A binder for this site had to cover exposed hydrophobic side chains on a set of strands while also accommodating the polar, often acidic loops around them. The target was a YokE-like PH domain-containing protein from an unclassified Nitrospirota bacterium, and the binder was a helical miniprotein of 68 residues. Every structure and binding outcome here came from computation, and none from measurement.

Target sequence: MENDLIARLKEVLTDKNYRDIPLDFVVEHVREAVKGRAIKAFHVNEHIPNGYEDQGAFNLLIVTAGNHLFDCVVGEEYFRYDAVAIKAIDKVQVIDGQWENKETNKTEQFLSLRLSHGDESHIALSLDDAERPSLKALADTILTVRNPEP

Starting binder: RKRYSVADLFRKAIKIARERGIELTADEESKEIIKDILAEDIFGGNKELAESVVEQINLEQFEKLLKE

A model of the two together, with the target as the first chain:
């Protein structure tokens, strides 16, 4: 799973908005944050975190062994995260549906995940089929932790 | 493939509102107008998706987008 995350990060960092963020910087900070725990799922979130749109930042969600969610904001000289135990999440909202993309005249799939913890929320979106598998895997992992098989 | 940032979607909805003569300010009433436009004019009537998008922009960021 870490190798899959590194491969996705390489792809994200080819985007003109993020290409000045060094891969080694991101990988080192992710490794320090998760403290050697295995990564169970991850998703690069398409939304732009508050205050970072014009600074070339992106949001990275990671679920680890030990069942913590890491909600990371990643920029050129900036890495921060909130770590939340999945069992401490009060509400999981999943919205799975379709939308009509009026720019392309195509029906697109979307998936929205909202995780509430007290007054805080962690939100992720997938607006097309390319991003949907990673978000679905993240959501399924979280839901499985909250409702494990007997 | 076209990637859709939340800010780009807001920019599109702001443009639509202004073309309709709607005055927007950085407040929750104007965000509700943006949500309705996102649902009706961009997301084919999907109000839940519009709500998810609107929740990702706070009033400070909304103000920055309006001043562009």
């Amino acid at each position: 799973m870490e190798n899959d995350l590194i491969a996705r990060l390489k792809e994200v960092l080819t985007d003109k908005n993020y290409r000045d963020i060094p891969l080694d910087f991101v990988v080192e900070h992710v490794r320090e944050a998760v403290k050697g725990r295995a990564i169970k799922a991850f998703h690069v979130n398409e939304h732009i975190p508050n205050g970072y749109e014009d600074q070339g930042a992106f949001n990275l969600l990671i679920v680890t062994a030990g069942n913590h969610l890491f909600d990371c904001v990643v920029g050129e000289e900036y890495f921060r995260y909130d770590a939340v135990a999945i069992k401490a999440i009060d509400k999981v909202q999943v919205i799975d549906g379709q939308w009509e993309n009026k720019e392309t005249n195509k029906t697109e799939q979307f998936l929205s995940l909202r995780l509430s913890h007290g007054d805080e929320s962690h939100i992720a979106l997938s607006l097309d089929d390319a991003e949907r598998p990673s978000l679905k895997a993240l959501a399924d992992t979280i839901l499985t932790v909250r409702n494990p098989e007997p | 493939r076209k990637r859709y940032s939340v800010a780009d979607l807001f920019r599109k909805a702001i443009k639509i509102a202004r073309e309709r003569g709607i005055e927007l300010t950085a407040d929750e009433e104007s965000k509700e107008i943006i949500k309705d436009i996102l649902a009706e004019d961009i997301f084919g009537g999907n109000k839940e998706l519009a709500e998810s998008v609107v929740e990702q922009i706070n009033l400070e960021q909304f103000e920055k987008l309006l001043k562009e």

Each trial made substitutions in the incumbent, the best binder up to that point, and was compared with it.

Trial 1 made p.Ser5Thr in the binder's N-terminal loop, where serine only grazed the target's Glu46 and Ile48. Predicted affinity was similar to the incumbent's, so the starting design stayed. Threonine kept a hydroxyl and still brushed target Glu46, and its extra methyl apparently added nothing useful.

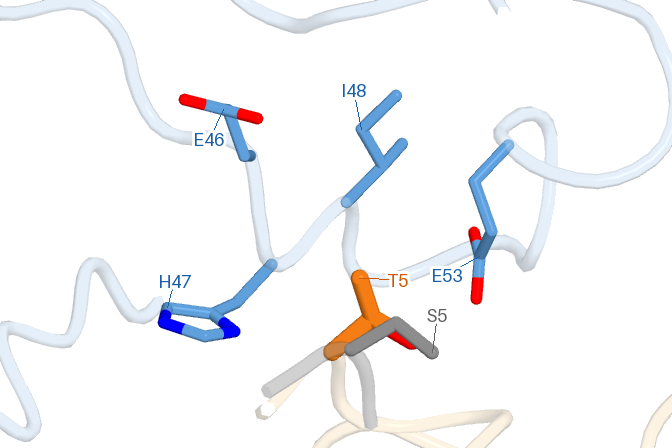
The p.Ser5Thr substitution near target Glu46, His47, Ile48 and Glu53, with the old side chain gray, the new one orange and target residues blue. Only one of the repeated predictions is pictured each time, with dashes for its possible hydrogen bonds; the text counts only contacts that most of the models share.

Trial 2 combined p.Lys2Pro and p.Asn58Ser, both in loops. The lysine had brushed target Glu103 and Asp128, and the asparagine target Asn50. This binder was predicted to bind about as strongly as before and was not kept. Neither new residue made steady contact, although binder Tyr4 gained contacts with target Trp99, Glu108 and Leu127. Both old side chains seemed dispensable.

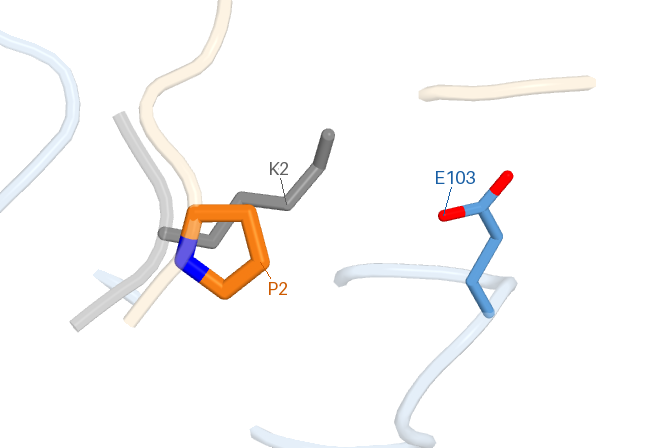
The p.Lys2Pro substitution beside target Glu103.

Trial 3 made p.Glu48Ala in the third helix, where glutamate rested against target Ile95. Computed binding came out about equal, leaving the incumbent in place. Alanine still reached that isoleucine, suggesting that the contact did not need a carboxylate.

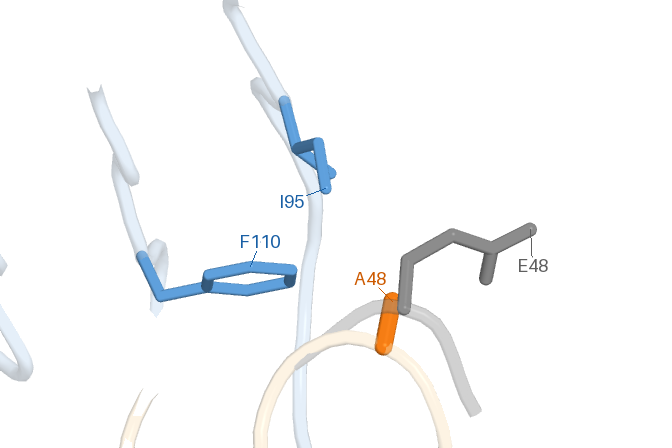
The p.Glu48Ala substitution near target Ile95 and Phe110.

Trial 4 paired p.Lys2Phe, at the loosely engaged lysine, with p.Phe43Tyr, at a loop residue lying against target Trp99. Predicted binding strength seemed lower than the incumbent's, and the pair was dropped. The variant could not be placed confidently on the target. An added hydroxyl might have suited the tryptophan contact poorly, but either substitution could have been responsible.

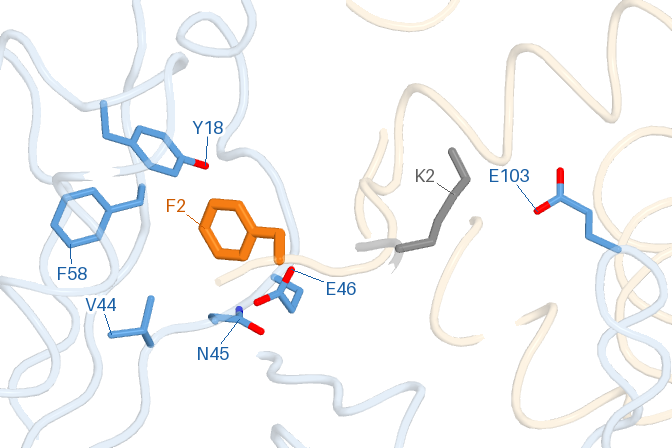
The p.Lys2Phe substitution, with the variant laid onto the earlier pose, near target Tyr18, Val44, Glu46 and Glu103.

Trial 5 made p.Arg1Gly, replacing a terminal residue that skimmed target Asp128. Modelled affinity was similar, and the incumbent stood. Glycine just reached target Ala130, and binder Tyr4 gained the same contacts as in trial 2. The arginine had probably contributed little.

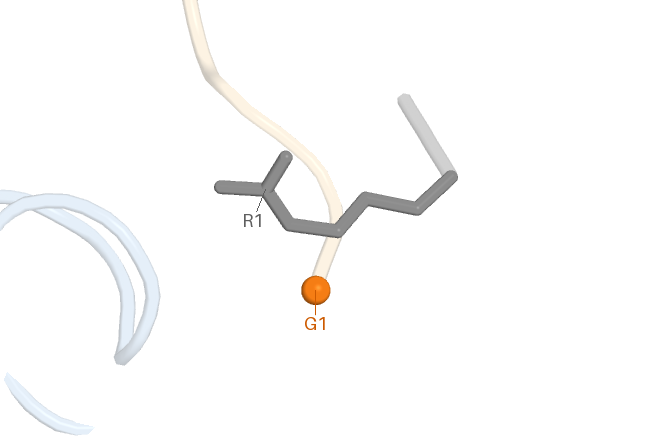
The p.Arg1Gly substitution, with the old binder laid onto the new pose and no target residue close enough to draw.

Trial 6 combined p.Arg3Lys and p.Ser52Val. The arginine formed salt bridges with target Glu46 and Glu131 but lay near the like-charged target Arg8. The serine, in the third helix, hydrogen-bonded to target Ser112. This binder was predicted to bind more strongly and became the incumbent. Lysine paired with target Asp15 and Glu46, while valine packed against target Ser112 and Leu125. Easing repulsion and covering a leucine were both plausible benefits, which this trial alone could not separate.

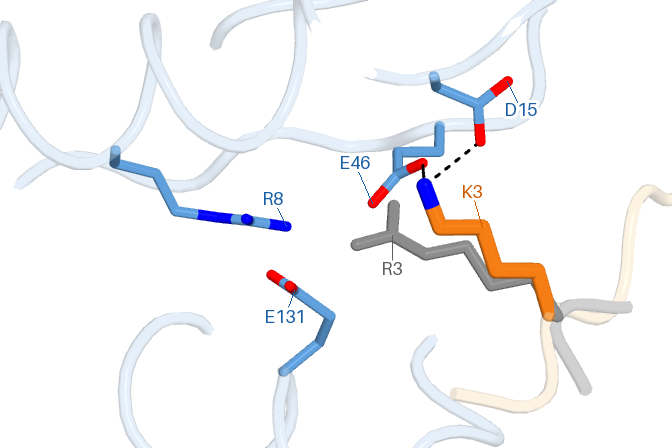
The p.Arg3Lys substitution among target Arg8, Asp15, Glu46 and Glu131.

Trial 7 made p.Ser5His, where serine now hydrogen-bonded to target Glu53. Predicted binding came out about equal, and serine stayed. Histidine only grazed target Asp15, Asn17, Tyr18 and Glu46, and a salt bridge from binder Arg11 to target Asp54 disappeared. The lost interactions apparently mattered little in this pose.

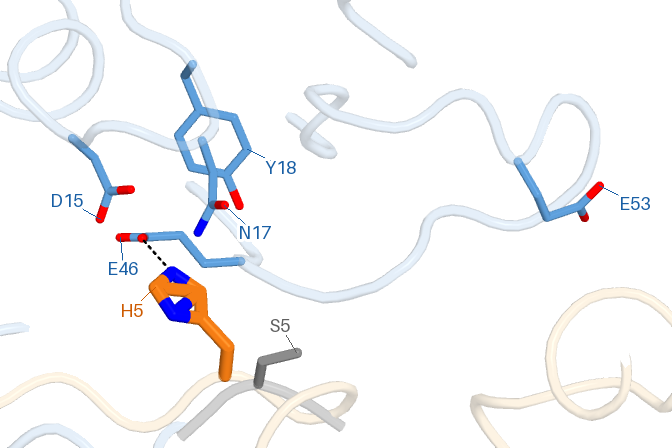
The p.Ser5His substitution near target Asp15, Asn17, Tyr18, Glu46 and Glu53.

Trial 8 made p.Lys12Glu in the first helix, where lysine formed a salt bridge with target Glu103. Predicted binding strength seemed lower, so lysine was retained. Glutamate found no steady partner and the binder shifted. Reversing the charge had likely turned an attraction to this acidic loop into repulsion.

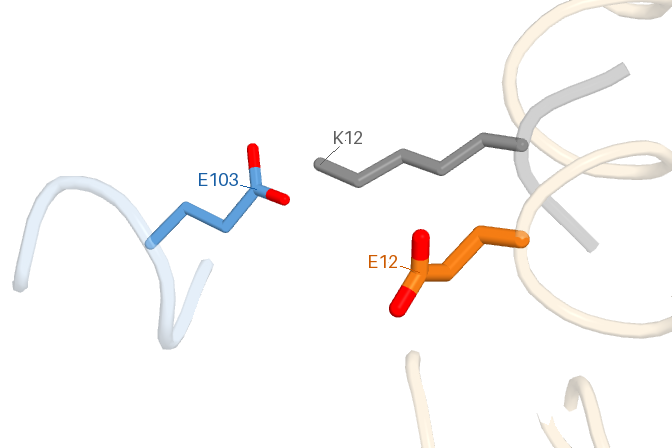
The p.Lys12Glu substitution opposite target Glu103.

Trial 9 made p.Lys3Arg, reverting the lysine that paired with target Asp15 and Glu46. Computed affinity was similar, and the incumbent kept its lysine. Arginine bridged to target Asp15 and again approached target Arg8. Because this variant retained binder Val52 and lost no clear ground, the valine probably supplied most of the gain in trial 6.

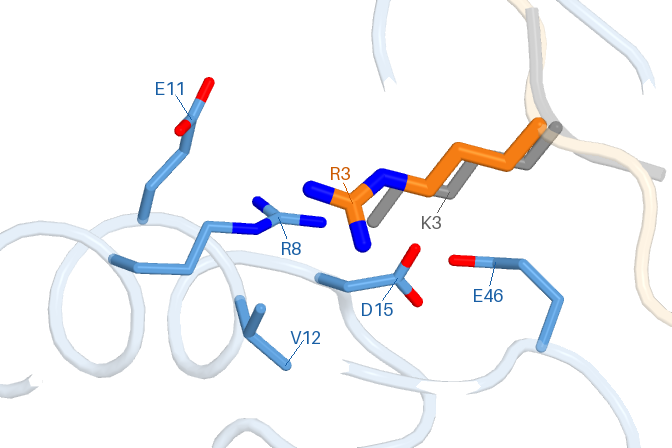
The p.Lys3Arg substitution near target Arg8, Glu11, Asp15 and Glu46.

Trial 10 made p.Ile42Tyr at the end of the second helix, where the binder's backbone hydrogen-bonded to that of target Lys102. This binder was predicted to bind more weakly and was discarded. No reliable pose emerged. Tyrosine has the same backbone groups, so its bulk may have disturbed their positioning, although no contacts were available to show this.

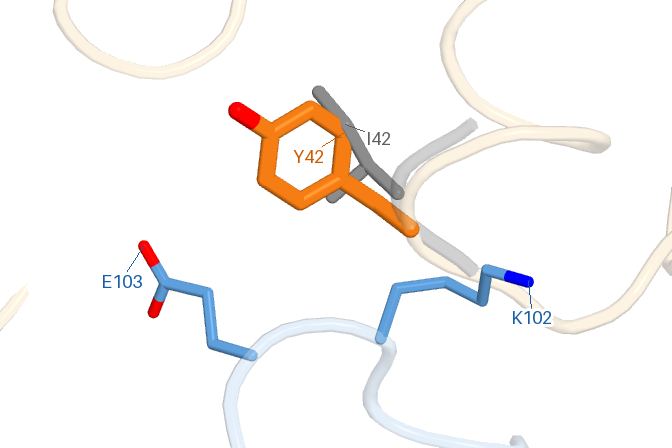
The p.Ile42Tyr substitution, with the variant laid onto the earlier pose, near target Lys102 and Glu103.

Trial 11 made p.Phe43Leu. The phenylalanine lay against target Trp99 and shared a backbone hydrogen bond with target Glu100. Predicted binding came out far stronger, making this the new incumbent. Leucine kept the tryptophan contact, and the pose shifted. The backbone of binder Lys3 now bonded to target Asp128, and binder Tyr4 packed against and hydrogen-bonded to target Glu108, while binder Arg1 and Lys2 lost salt bridges. The smaller, nonplanar side chain may have let the binder settle more snugly around the tryptophan.

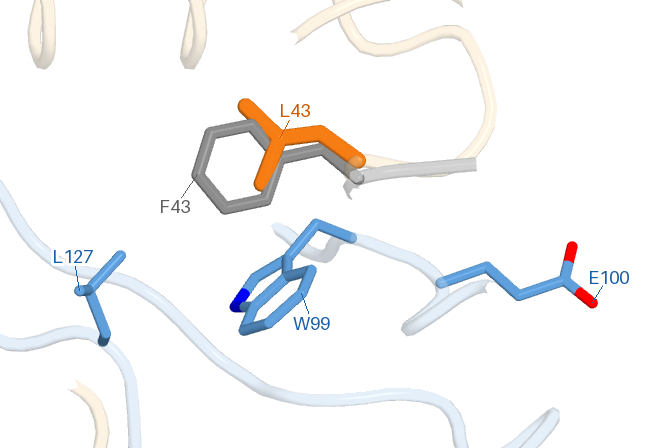
The p.Phe43Leu substitution near target Trp99, Glu100 and Leu127.

Trial 12 paired p.Ser5Asn with p.Gln61Tyr. The serine now brushed target Glu46 and Leu127. The glutamine, in the fourth helix, hydrogen-bonded to the backbone of target Ile48 and packed against that residue and target Asn50. Predicted binding strength seemed far lower, and both were rejected. Asparagine kept the faint contacts, tyrosine only grazed target Gln55, and binder Lys3 lost its backbone bond to target Asp128. Losing the glutamine's grip was a plausible cause, but position 5 could also have contributed.

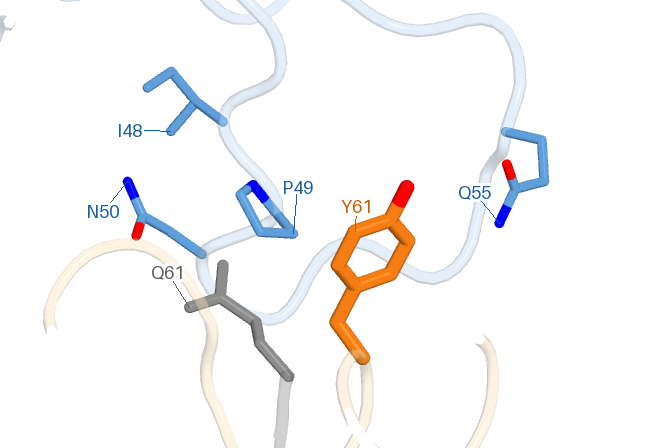
The p.Gln61Tyr substitution near target Ile48, Pro49, Asn50 and Gln55.

Trial 13 combined p.Lys3Met and p.Glu48Arg, at residues that respectively made the backbone bond to target Asp128 and rested on target Ile95. Modelled affinity was far lower, so the incumbent remained. Methionine made only slight contact with the aspartate, while arginine still lay against the isoleucine. Removing a positive charge near acidic loops may have hurt, but the charge reversal at position 48 could not be excluded.

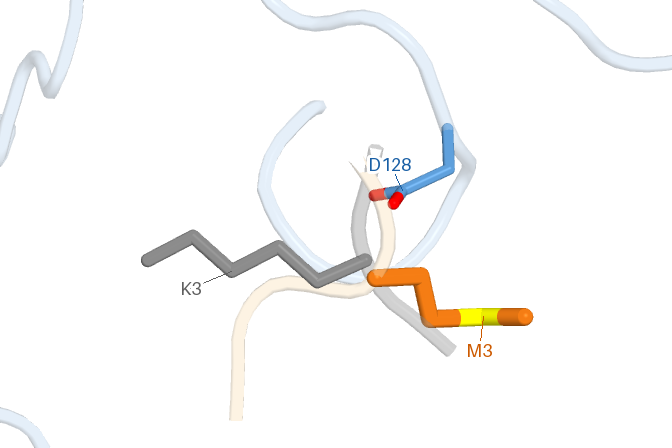
The p.Lys3Met substitution beside target Asp128.

Trial 14 made p.Ser5Ala alone, at the serine lightly touching target Glu46 and Leu127. This binder was predicted to bind far more weakly and was set aside. Alanine brushed only the leucine, and binder Lys3 again traded its backbone bond to target Asp128 for a salt bridge with target Glu46. Serine's faint contacts hardly explained so large a loss. Its hydroxyl may have organized the loop in the shifted pose, since threonine and histidine had been tolerated before the shift.

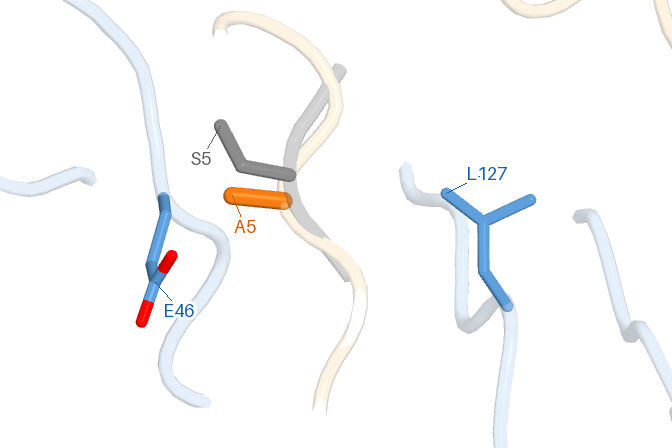
The p.Ser5Ala substitution near target Glu46 and Leu127.

Trial 15 made p.Glu68Asn at the binder's C-terminus, which had no steady contact with the target. Computed binding came out weaker, and glutamate stayed. Asparagine made no steady contact either, so the interface did not explain the result.

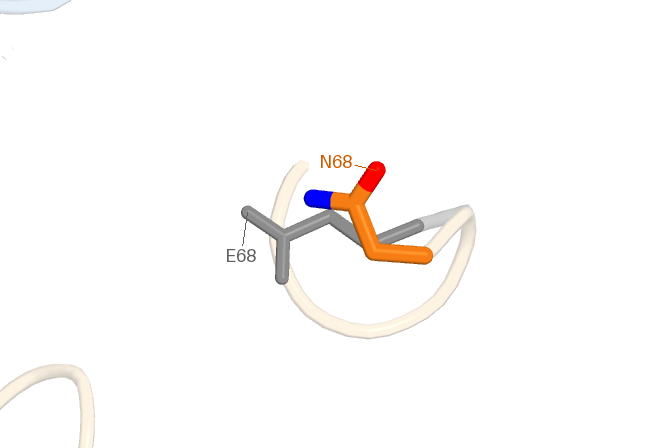
The p.Glu68Asn substitution, with the old binder laid onto the new pose and no target residue close enough to draw.

Trial 16 made p.Asn46Met in the loop before the third helix, where asparagine hydrogen-bonded to the backbone of target Gln98. Predicted binding strength seemed lower, and the incumbent held. Methionine packed against target Trp99 and Phe110, but the hydrogen bond was gone, as was binder Glu48's contact with target Ile95. The added hydrophobic contact apparently did not repay the loss of a polar partner for the strand's backbone.

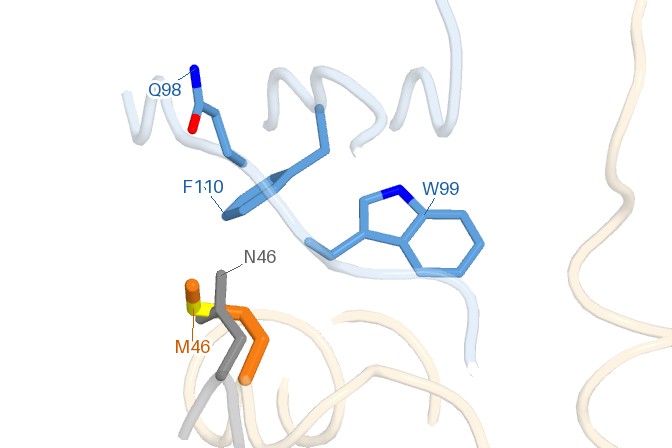
The p.Asn46Met substitution near target Gln98, Trp99 and Phe110.

Trial 17 made p.Lys12Leu, again replacing the partner of target Glu103. Predicted affinity was far lower, and the substitution was abandoned. The model found no dependable pose. Since both an acidic and a neutral replacement had fared worse, the positive charge itself probably mattered.

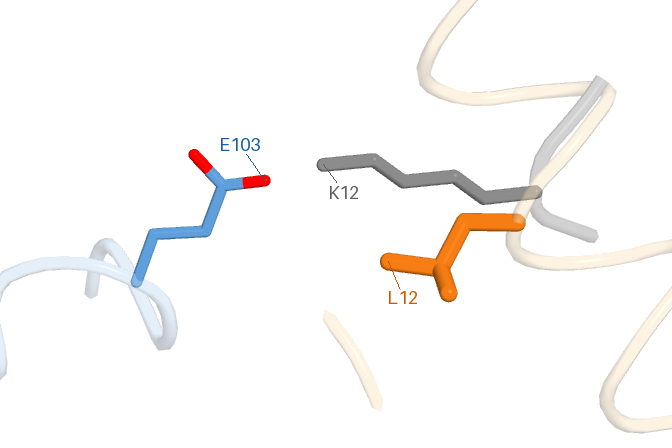
The p.Lys12Leu substitution opposite target Glu103.

Trial 18 made p.Lys64Tyr in the fourth helix, where lysine skimmed target Pro49, Gly51 and Gln55. This binder was predicted to bind more strongly and took over as incumbent. Tyrosine packed against all three and target Asn50, and hydrogen-bonded to target Gln55. A flat ring with a polar tip likely suited this proline- and glycine-containing loop better than a flexible lysine did.

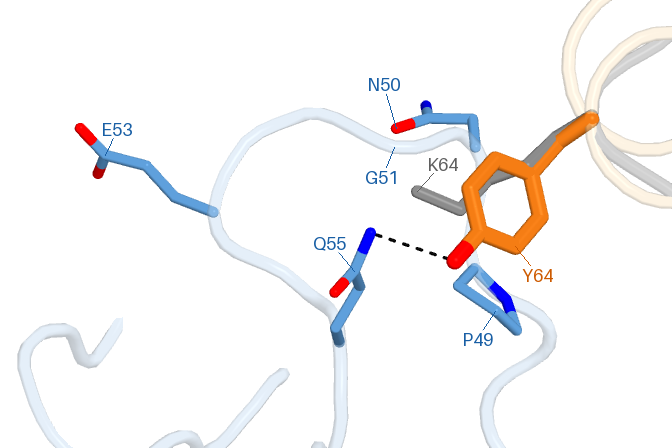
The p.Lys64Tyr substitution near target Pro49, Asn50, Gly51 and Gln55.

Trial 19 made p.Gln61Asn, shortening the side chain that held target Ile48 and Asn50. Computed binding came out about equal, so glutamine stayed. Asparagine hydrogen-bonded to the backbones of target Ile48 and Pro49, and to target Asn50. Either amide seemed able to satisfy this loop.

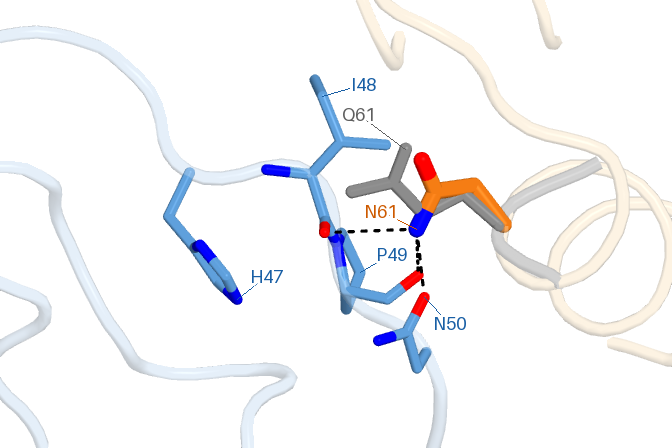
The p.Gln61Asn substitution near target His47, Ile48, Pro49 and Asn50.

The best design overall came from trial 18 and carried p.Arg3Lys, p.Phe43Leu, p.Ser52Val and p.Lys64Tyr. It was predicted to bind far more strongly than the starting design, with a confidently modelled interface.

Final binder: RKKYSVADLFRKAIKIARERGIELTADEESKEIIKDILAEDILGGNKELAEVVVEQINLEQFEYLLKE

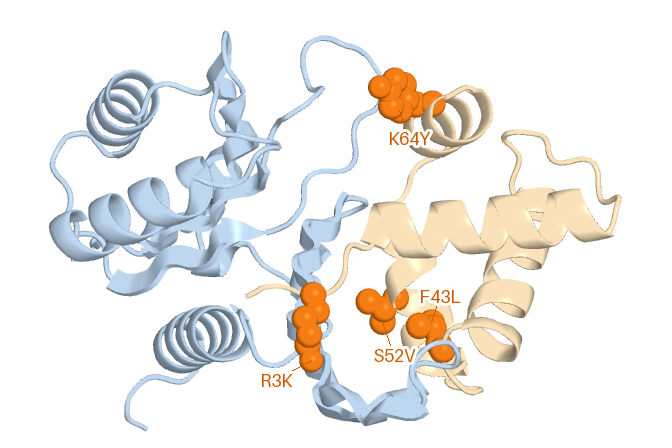
The whole final complex, with the target pale blue, the binder pale orange and side chains that differ from the start shown as orange spheres.

The predictions favored compact hydrophobic side chains over the target's strands: binder Leu43 against target Trp99, and binder Val52 against target Ser112 and Leu125. Between them, binder Leu49, which was never varied, covered target Trp99, Phe110, Leu125 and Leu127. On the target loop from Ile48 to Gln55, they favored an amide at binder position 61 and tyrosine at 64.

Around this packing, the models favored a positive charge at binder position 12 facing target Glu103, and asparagine at 46 to satisfy the backbone of target Gln98. They also favored a well-seated N-terminal loop. In the final model, binder Lys3 and Tyr4 engaged target Glu108 and Asp128, and binder Ser5 hydrogen-bonded to target Glu46.

The changes to avoid, by these predictions, were removing the charge at binder position 12, placing tyrosine at 42, trading Asn46's hydrogen bond for methionine's packing, stripping Ser5's hydroxyl in the final pose and, for unclear reasons, replacing Glu68 with asparagine.